The surface that the binder covers is a face of β-strands rich in aromatic side chains, with a few charged residues among them and loops at its edges. It belongs to a DUF5640 domain-containing protein from Bacteroides thetaiotaomicron, and the sequence used here may be one domain of it.

Target sequence: MSNSIGGCSSDDDDWMDLDSKHLVGTWSTGTEGTHKYLKFENDGTGYYALLNGASFLTNYLFTYEISGDNINIEITYSDDGNKLKGQKKVWECLFSKDILKIKNGSEDGTYKRVE

The binder is a 91-residue helical minibinder. Its starting sequence is the first incumbent, and a variant replaces the incumbent only if it is predicted to bind better.

Starting binder: MSKEELERELREIIEEWIRELEKAGASILKGMIVGIRDVALDNPELFSEELVEYLINKAKEHAKNSKEYGVDKKVFERIAKKLEELLKRAQ

Modelled complex:
Amino acid sequence: MSNSIGGCSSDDDDWMDLDSKHLVGTWSTGTEGTHKYLKFENDGTGYYALLNGASFLTNYLFTYEISGDNINIEITYSDDGNKLKGQKKVWECLFSKDILKIKNGSEDGTYKRVE
Amino acid sequence: MSKEELERELREIIEEWIRELEKAGASILKGMIVGIRDVALDNPELFSEELVEYLINKAKEHAKNSKEYGVDKKVFERIAKKLEELLKRAQ
Repeated sequence: MSNSIGGCSSDDDDWMDLDSKHLVGTWSTGTEGTHKYLKFENDGTGYYALLNGASFLTNYLFTYEISGDNINIEITYSDDGNKLKGQKKVWECLFSKDILKIKNGSEDGTYKRVE
Repeated sequence: MSKEELERELREIIEEWIRELEKAGASILKGMIVGIRDVALDNPELFSEELVEYLINKAKEHAKNSKEYGVDKKVFERIAKKLEELLKRAQ
């Protein structure tokens, strides 16, 4: 519902600032075809997986920090003989209670919270 | 064997694996197996023969590289064997 004082609020989504409390949890782009999972832990660590159907194509562990609308990560272990260890990525995000949109990189996509 | 039985038994083996990695202080490897478990819990269709095969390979890798990871080889050989027996019953 639009309100008359501040003009209408955004009709798209209720985007909010990134914060670690709401980011913690598991996020998925879906379960069919090529799909992606992200898990953020409250200790500053996380997990990423890329699947095709039931096949894991890539998965890795990372540490993360929030900086404005960005999530900065460093990969700490990867399931390919650790070839990704030490890589740093910056994920540019749109964020809400139930939607995490990553706009760039191979991890890009629209993730919904999975409880 | 039913899909529900496969899920239950595979989940039990995965939980044993996580406990053994925790005992060994192998936090990185534990995080990886926890990640795989959590993906499957959020998408139960992944509890399938394909995941069992994938995890057999992982358990054998842990066993083969046990010294490098600081883990007991026999524990992961047992886990791999349990997964292999589960695969046979699921087929």

The complexes are modelled, and whether a mutation strengthens, weakens or preserves binding is also a computed judgement, not a measurement.

In the starting model, helix 2 of the binder supplies most of the contact. Its I28 and L29 rest against target Y77, while M32 sits among target Y47, N59, Y60, L61, Y77 and D79. I36 meets target F56, and V39 touches target Y37, L51 and F56. Binder D38 forms a salt bridge with target K39, and D42 lies against target Y37 and V114. In the following loop, N43 contacts target T31 and L46 contacts target L51 and A54. On helix 3, E50 reaches target A54 and S55, Y54 packs against target F56 and hydrogen-bonds to N59 and D79, and K58 pairs with D79.

## Trial 1: M32R + V39L

In the M32R + V39L variant, recognition of the target is predicted to be far poorer than in the incumbent, which stays. In the incumbent, M32 fills a largely aromatic pocket and V39 sits against target Y37, L51 and F56. The model gives no dependable position for either new side chain, so their contacts can't be compared. A likely problem is the positive charge that R32 brings to a site where M32 made mostly nonpolar contacts.

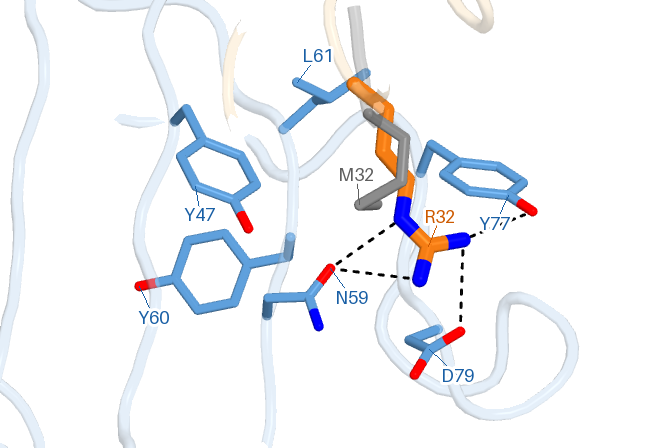
Binder M32R near target Y47, N59, Y60, L61, Y77 and D79, with the old side chain gray, the new one orange and target residues blue. The close-ups each come from a single predicted structure, whose polar contacts are dashed; the description keeps to bonds found in a majority of the models.

## Trial 2: G35W + I36L

The binder is changed by G35W + I36L. What follows for binding is, by prediction, severe impairment, and the incumbent is kept. G35 lies on helix 2 with only marginal contact to target Y47, and its neighbor I36 packs against target F56. Neither replacement is placed reliably. Tryptophan is very large and rigid compared with glycine, so crowding at 35 is a plausible cause, though I36L is not tested separately.

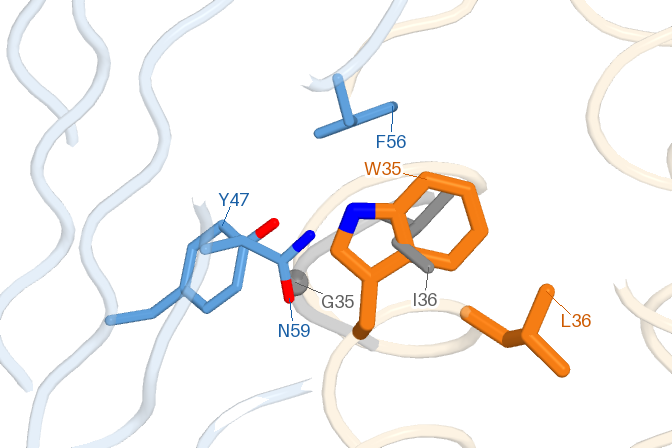
Binder G35W and I36L near target Y47, F56 and N59.

## Trial 3: I36L + E50K + K58P

In the event of I36L + E50K + K58P, affinity for the target will probably decrease, so the incumbent holds. L36 still packs against target F56, and binder L51 now does too. On helix 3, K50 loses the hydrogen bond to target S55 and keeps only slight contact with A54 and S55. P58 gives up the salt bridge with target D79. Proline is also a poor fit within a helix, which may add to the damage, but the three mutations can't be ranked against each other.

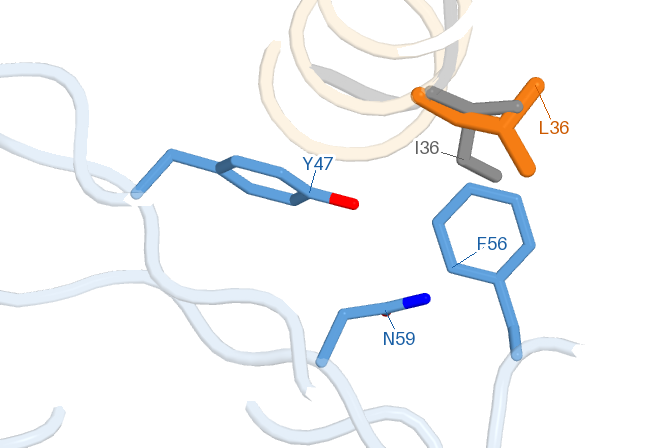
Binder I36L near target Y47, F56 and N59.

## Trial 4: G35K + D38N

In the G35K + D38N variant, recognition of the target is predicted to be about equal to that of the incumbent, which is retained. K35 forms a salt bridge with target E41 and packs against Y47 and L61. N38, being uncharged, loses the salt bridge that D38 made with target K39 and only grazes Y37. Binder V39 gains contact with target Y47, while L46 loses target L51. One ion pair replacing another may explain the balance.

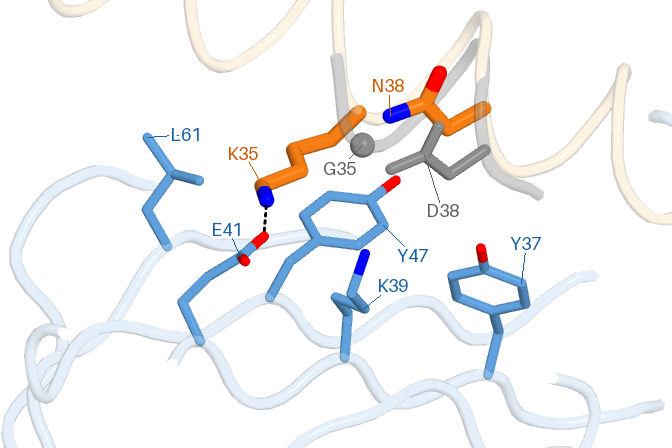
Binder G35K and D38N near target Y37, K39, E41, Y47 and L61.

## Trial 5: V39A + N43R

The binder is changed by V39A + N43R. What follows for binding is a predicted impairment, and the incumbent remains. A39 keeps target Y37 and F56 but no longer reaches target L51. R43 still packs against target T31 and adds hydrogen bonds to S28 and to the backbone of G30, while binder L51 gains target F56. The new polar contacts apparently don't make up for the nonpolar bulk lost at 39, although the two mutations are not separated.

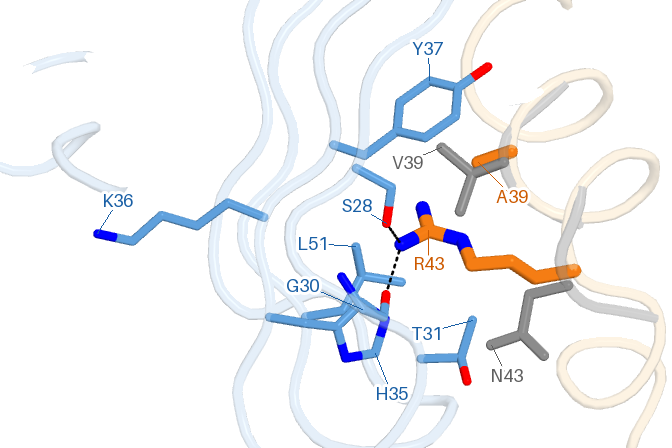
Binder V39A and N43R near target S28, G30, T31, H35, K36, Y37 and L51.

## Trial 6: L46Y + E50D + Y54F

In the event of L46Y + E50D + Y54F, affinity for the target will probably decrease sharply, and the incumbent stays in place. Y46 is well connected: it hydrogen-bonds to target H35 and to the backbone of T31 and G53, and packs against L51, G53 and A54. D50, however, has no lasting target contact, and F54 keeps F56 but loses the hydrogen bonds to N59 and D79. Phenylalanine has no hydroxyl to replace them, which may matter more than the gains at 46.

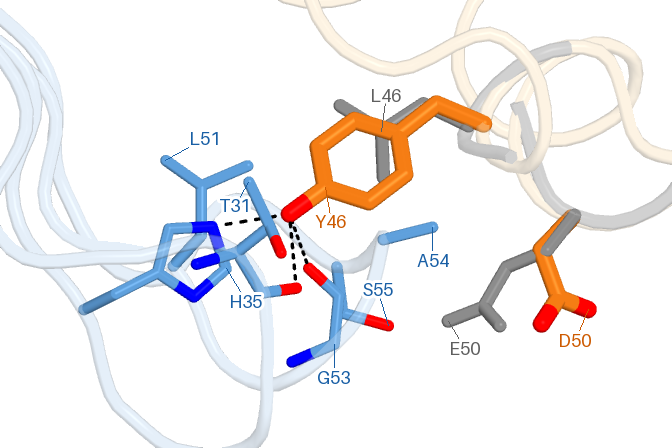
Binder L46Y and E50D near target T31, H35, L51, G53, A54 and S55.

## Trial 7: D42N + L46M + L51R

In the D42N + L46M + L51R variant, recognition of the target is predicted to be poorer than in the incumbent, which is not replaced. N42 still packs against target Y37 and V114. M46 keeps target L51 and A54 and adds F56. R51, where the binder's leucine had only slight contact with F56, packs against that residue and hydrogen-bonds to the backbone of A54. The one listed loss is E50's packing against A54. These contacts don't account for the decline.

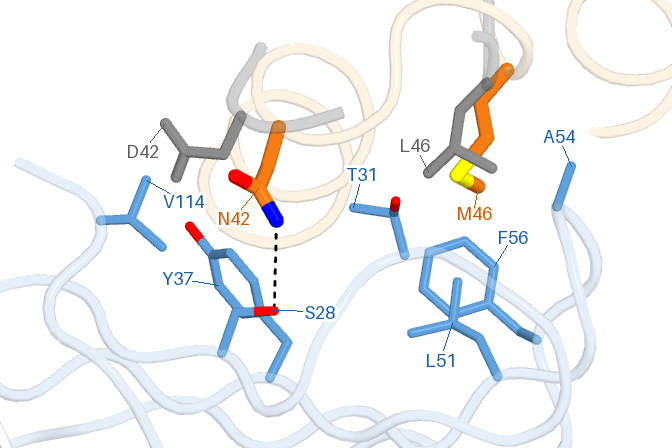
Binder D42N and L46M near target S28, T31, Y37, L51, A54, F56 and V114.

## Trial 8: D38W + Y54W

The binder is changed by D38W + Y54W. What follows for binding is, by prediction, severe impairment, leaving the incumbent as it was. D38 pairs with target K39, and Y54 combines packing on F56 with hydrogen bonds to N59 and D79. The model is unsure where either tryptophan goes. At 38, a bulky neutral side chain can't replace the negative charge facing K39, a possible contributor, but the share due to each mutation is unknown.

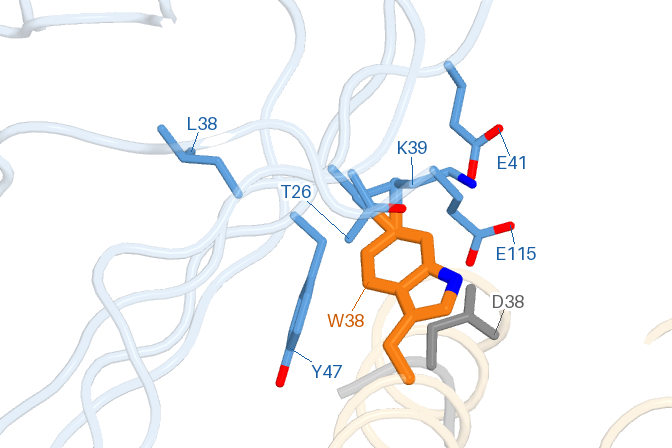
Binder D38W near target T26, L38, K39, E41, Y47 and E115.

## Trial 9: E50D + Y69W

In the event of E50D + Y69W, affinity for the target will probably stay put, and the incumbent carries on. The shorter D50 loses the hydrogen bond to target S55 and only brushes A54. Further along helix 3, W69 packs against target Y77, which Y69 hardly met. K58 also gains packing against D79, while L29 loses its contact with Y77. The gains and losses may simply offset each other.

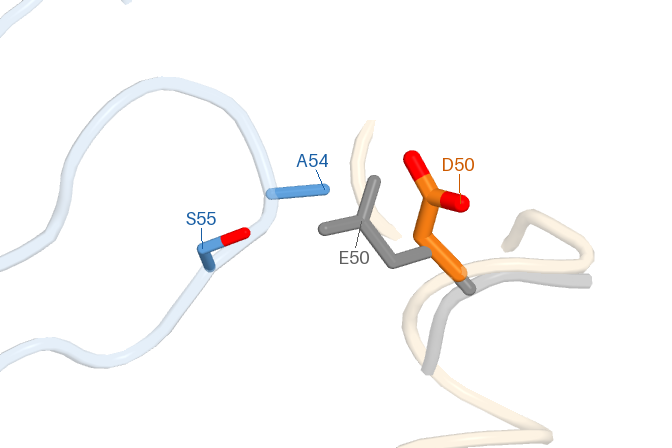
Binder E50D near target A54 and S55.

## Trial 10: I14L + Y54F

In the I14L + Y54F variant, recognition of the target is predicted to be poorer than in the incumbent, which is kept. Position 14 is on helix 1 and has no lasting target contact with either side chain. At 54, packing against target F56 survives, but the hydrogen bonds to N59 and D79 go with the tyrosine's hydroxyl. That loss is the likelier explanation, though an indirect effect of I14L can't be excluded.

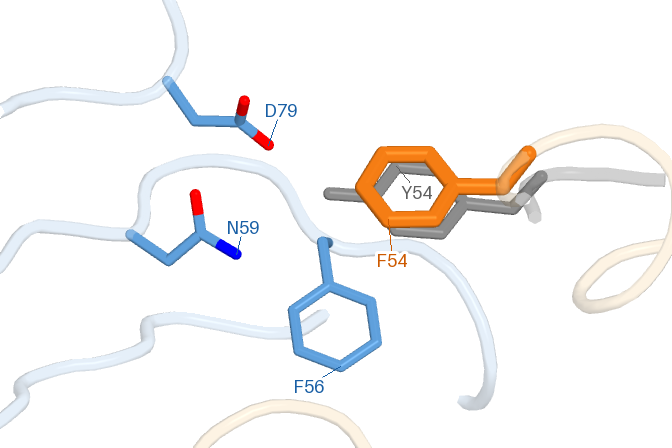
Binder Y54F near target F56, N59 and D79.

## Trial 11: L29N + L46F + Y54E

The binder is changed by L29N + L46F + Y54E. What follows for binding is, by prediction, severe impairment, so the incumbent stands. L29 normally packs against target Y77, L46 against target L51 and A54, and Y54 against F56 with hydrogen bonds to N59 and D79. None of the replacements has a trustworthy position. E54 would bring a negative charge to the neighborhood of target D79, where repulsion is plausible, but the other two mutations may contribute.

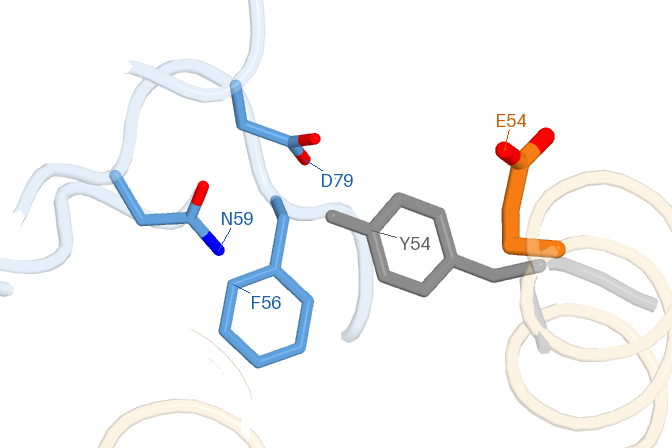
Binder Y54E, laid onto the earlier design's pose, near target F56, N59 and D79.

## Trial 12: M32F + V39L + E50D

In the event of M32F + V39L + E50D, affinity for the target will probably increase greatly, and this variant becomes the incumbent. F32 keeps target Y47, N59, L61, Y77 and D79, losing only Y60. L39 retains target Y37, L51 and F56, adds Y47, and makes a backbone hydrogen bond to Y37. The backbone of D38 also bonds to Y37, though D38 now lies near the like charge of E41. Y54 gains packing against D79, while D50 has no steady contact. Added nonpolar contact from L39 may help, but the three mutations arrive together.

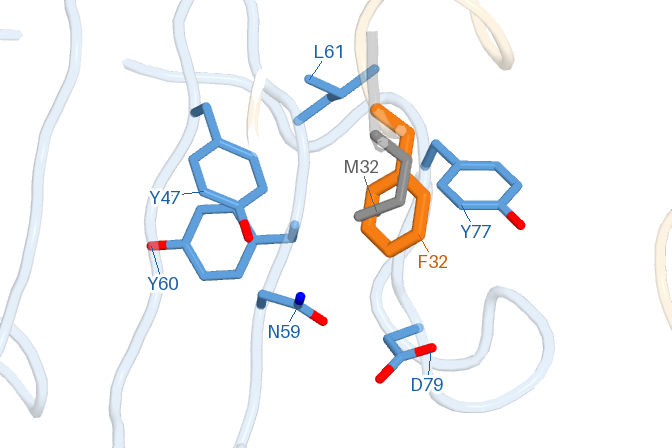
Binder M32F near target Y47, N59, Y60, L61, Y77 and D79.

## Trial 13: F32S + G35S + I36V

In the F32S + G35S + I36V variant, recognition of the target is predicted to be about equal to that of the incumbent, which keeps its place. S32 retains only target Y77 of the five residues that F32 meets. S35 packs against Y47, V36 still covers F56, and D50 regains A54. D38 loses its backbone hydrogen bond to Y37 but also moves away from E41, and binder E61 is no longer close to target D79. Relief of these like-charge contacts may offset the lost packing.

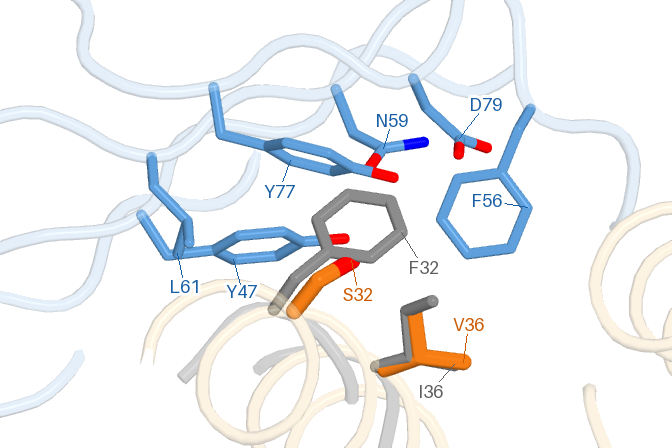
Binder F32S and I36V near target Y47, F56, N59, L61, Y77 and D79.

## Trial 14: N43D + K58Q

The binder is changed by N43D + K58Q. What follows for binding is a predicted enhancement, and the variant becomes the incumbent. D43 packs against target T31, where N43 had only light contacts. Q58 exchanges the salt bridge with D79 for a hydrogen bond to that residue's backbone. I36 gains target Y47, Y54 loses its packing against D79, and binder E61 no longer sits near D79's like charge. Less charge crowding there may help, but the contribution of each mutation is unresolved.

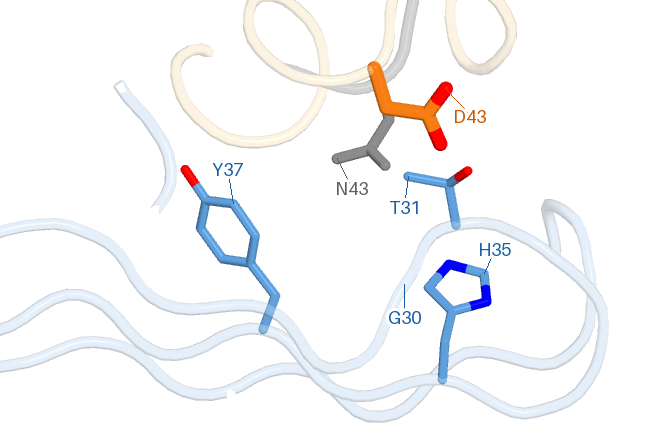
Binder N43D near target G30, T31, H35 and Y37.

## Trial 15: G31A + F32Y + D43N

In the event of G31A + F32Y + D43N, affinity for the target will probably stay put, and the incumbent is unchanged. A31 packs against target L61, which G31 scarcely touched. Y32 gains a hydrogen bond to N59 and keeps N59, L61, Y77 and D79, but loses Y47. N43 has only faint contact with T31 and Y37, and I36 also loses Y47. The added hydrogen bond may be balanced by the reduced packing.

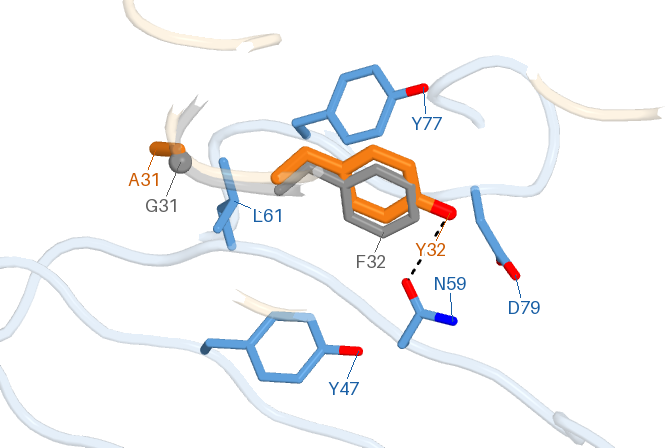
Binder G31A and F32Y near target Y47, N59, L61, Y77 and D79.

## Trial 16: F32Q + D42L

In the F32Q + D42L variant, recognition of the target is predicted to be poorer than in the incumbent, which is retained. Q32 hydrogen-bonds to and packs against target Y77 but leaves Y47, N59, L61 and D79. L42 still packs against Y37 and V114, yet its nonpolar side chain can't replace D42's hydrogen bond to Y37, a possible cause. I36 also loses Y47, and D38 loses both its backbone bond to Y37 and its closeness to E41. The two mutations remain entangled.

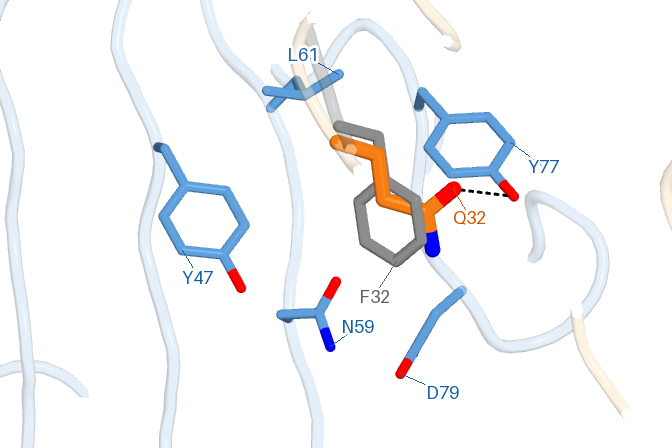
Binder F32Q near target Y47, N59, L61, Y77 and D79.

## The final design

The best design overall is the variant from trial 14. It carries M32F, V39L, N43D, E50D and K58Q, and is predicted to bind far better than the starting binder.

Final binder: MSKEELERELREIIEEWIRELEKAGASILKGFIVGIRDLALDDPELFSEDLVEYLINQAKEHAKNSKEYGVDKKVFERIAKKLEELLKRAQ

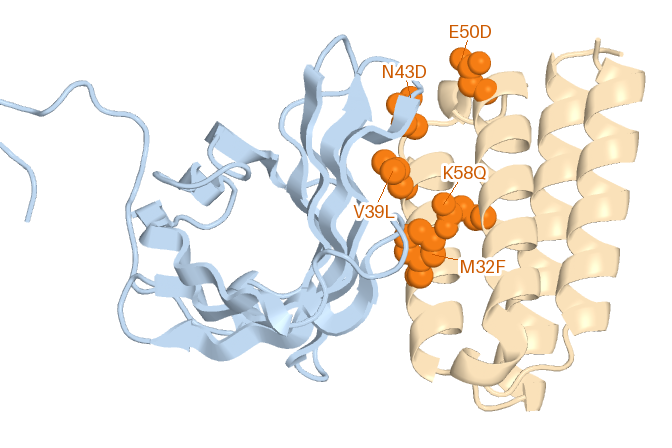
The whole final complex, with the target pale blue, the binder pale orange and the side chains that differ from the start shown as orange spheres.

## What this target wants from a binder

The predictions favor a mostly nonpolar strip on helix 2, resting on the target's aromatic strands. Position 32 suits phenylalanine, though tyrosine and serine each hold level within bundles, so an aromatic ring is not shown to be essential. Arginine there is best avoided. Position 39 favors leucine, as part of a successful bundle, while alanine appears in a poorer one. Isoleucine serves at 36, and valine is tolerated. Position 35 accepts lysine or serine in neutral bundles, but tryptophan looks risky.

Polar contacts belong around this strip. Aspartate at 38 pairs with target K39, although asparagine is tolerated when K35 pairs with E41. Aspartate is also the safer choice at 42, since the asparagine and leucine variants both fare worse, in company with other mutations.

On helix 3, tyrosine at 54 has the most consistent support: it packs on F56 and hydrogen-bonds to N59 and D79, and every variant that replaces it is predicted to be worse. Position 58 should reach D79, through lysine or glutamine, and proline is best avoided. Position 50 is more forgiving, with aspartate present in poorer, neutral and better variants alike.

In the loop, leucine remains the choice at 46, since tyrosine, methionine and phenylalanine all occur in poorer bundles. Position 43 takes aspartate or asparagine near T31. Extra hydrogen bonds at either loop position do not guarantee a predicted gain.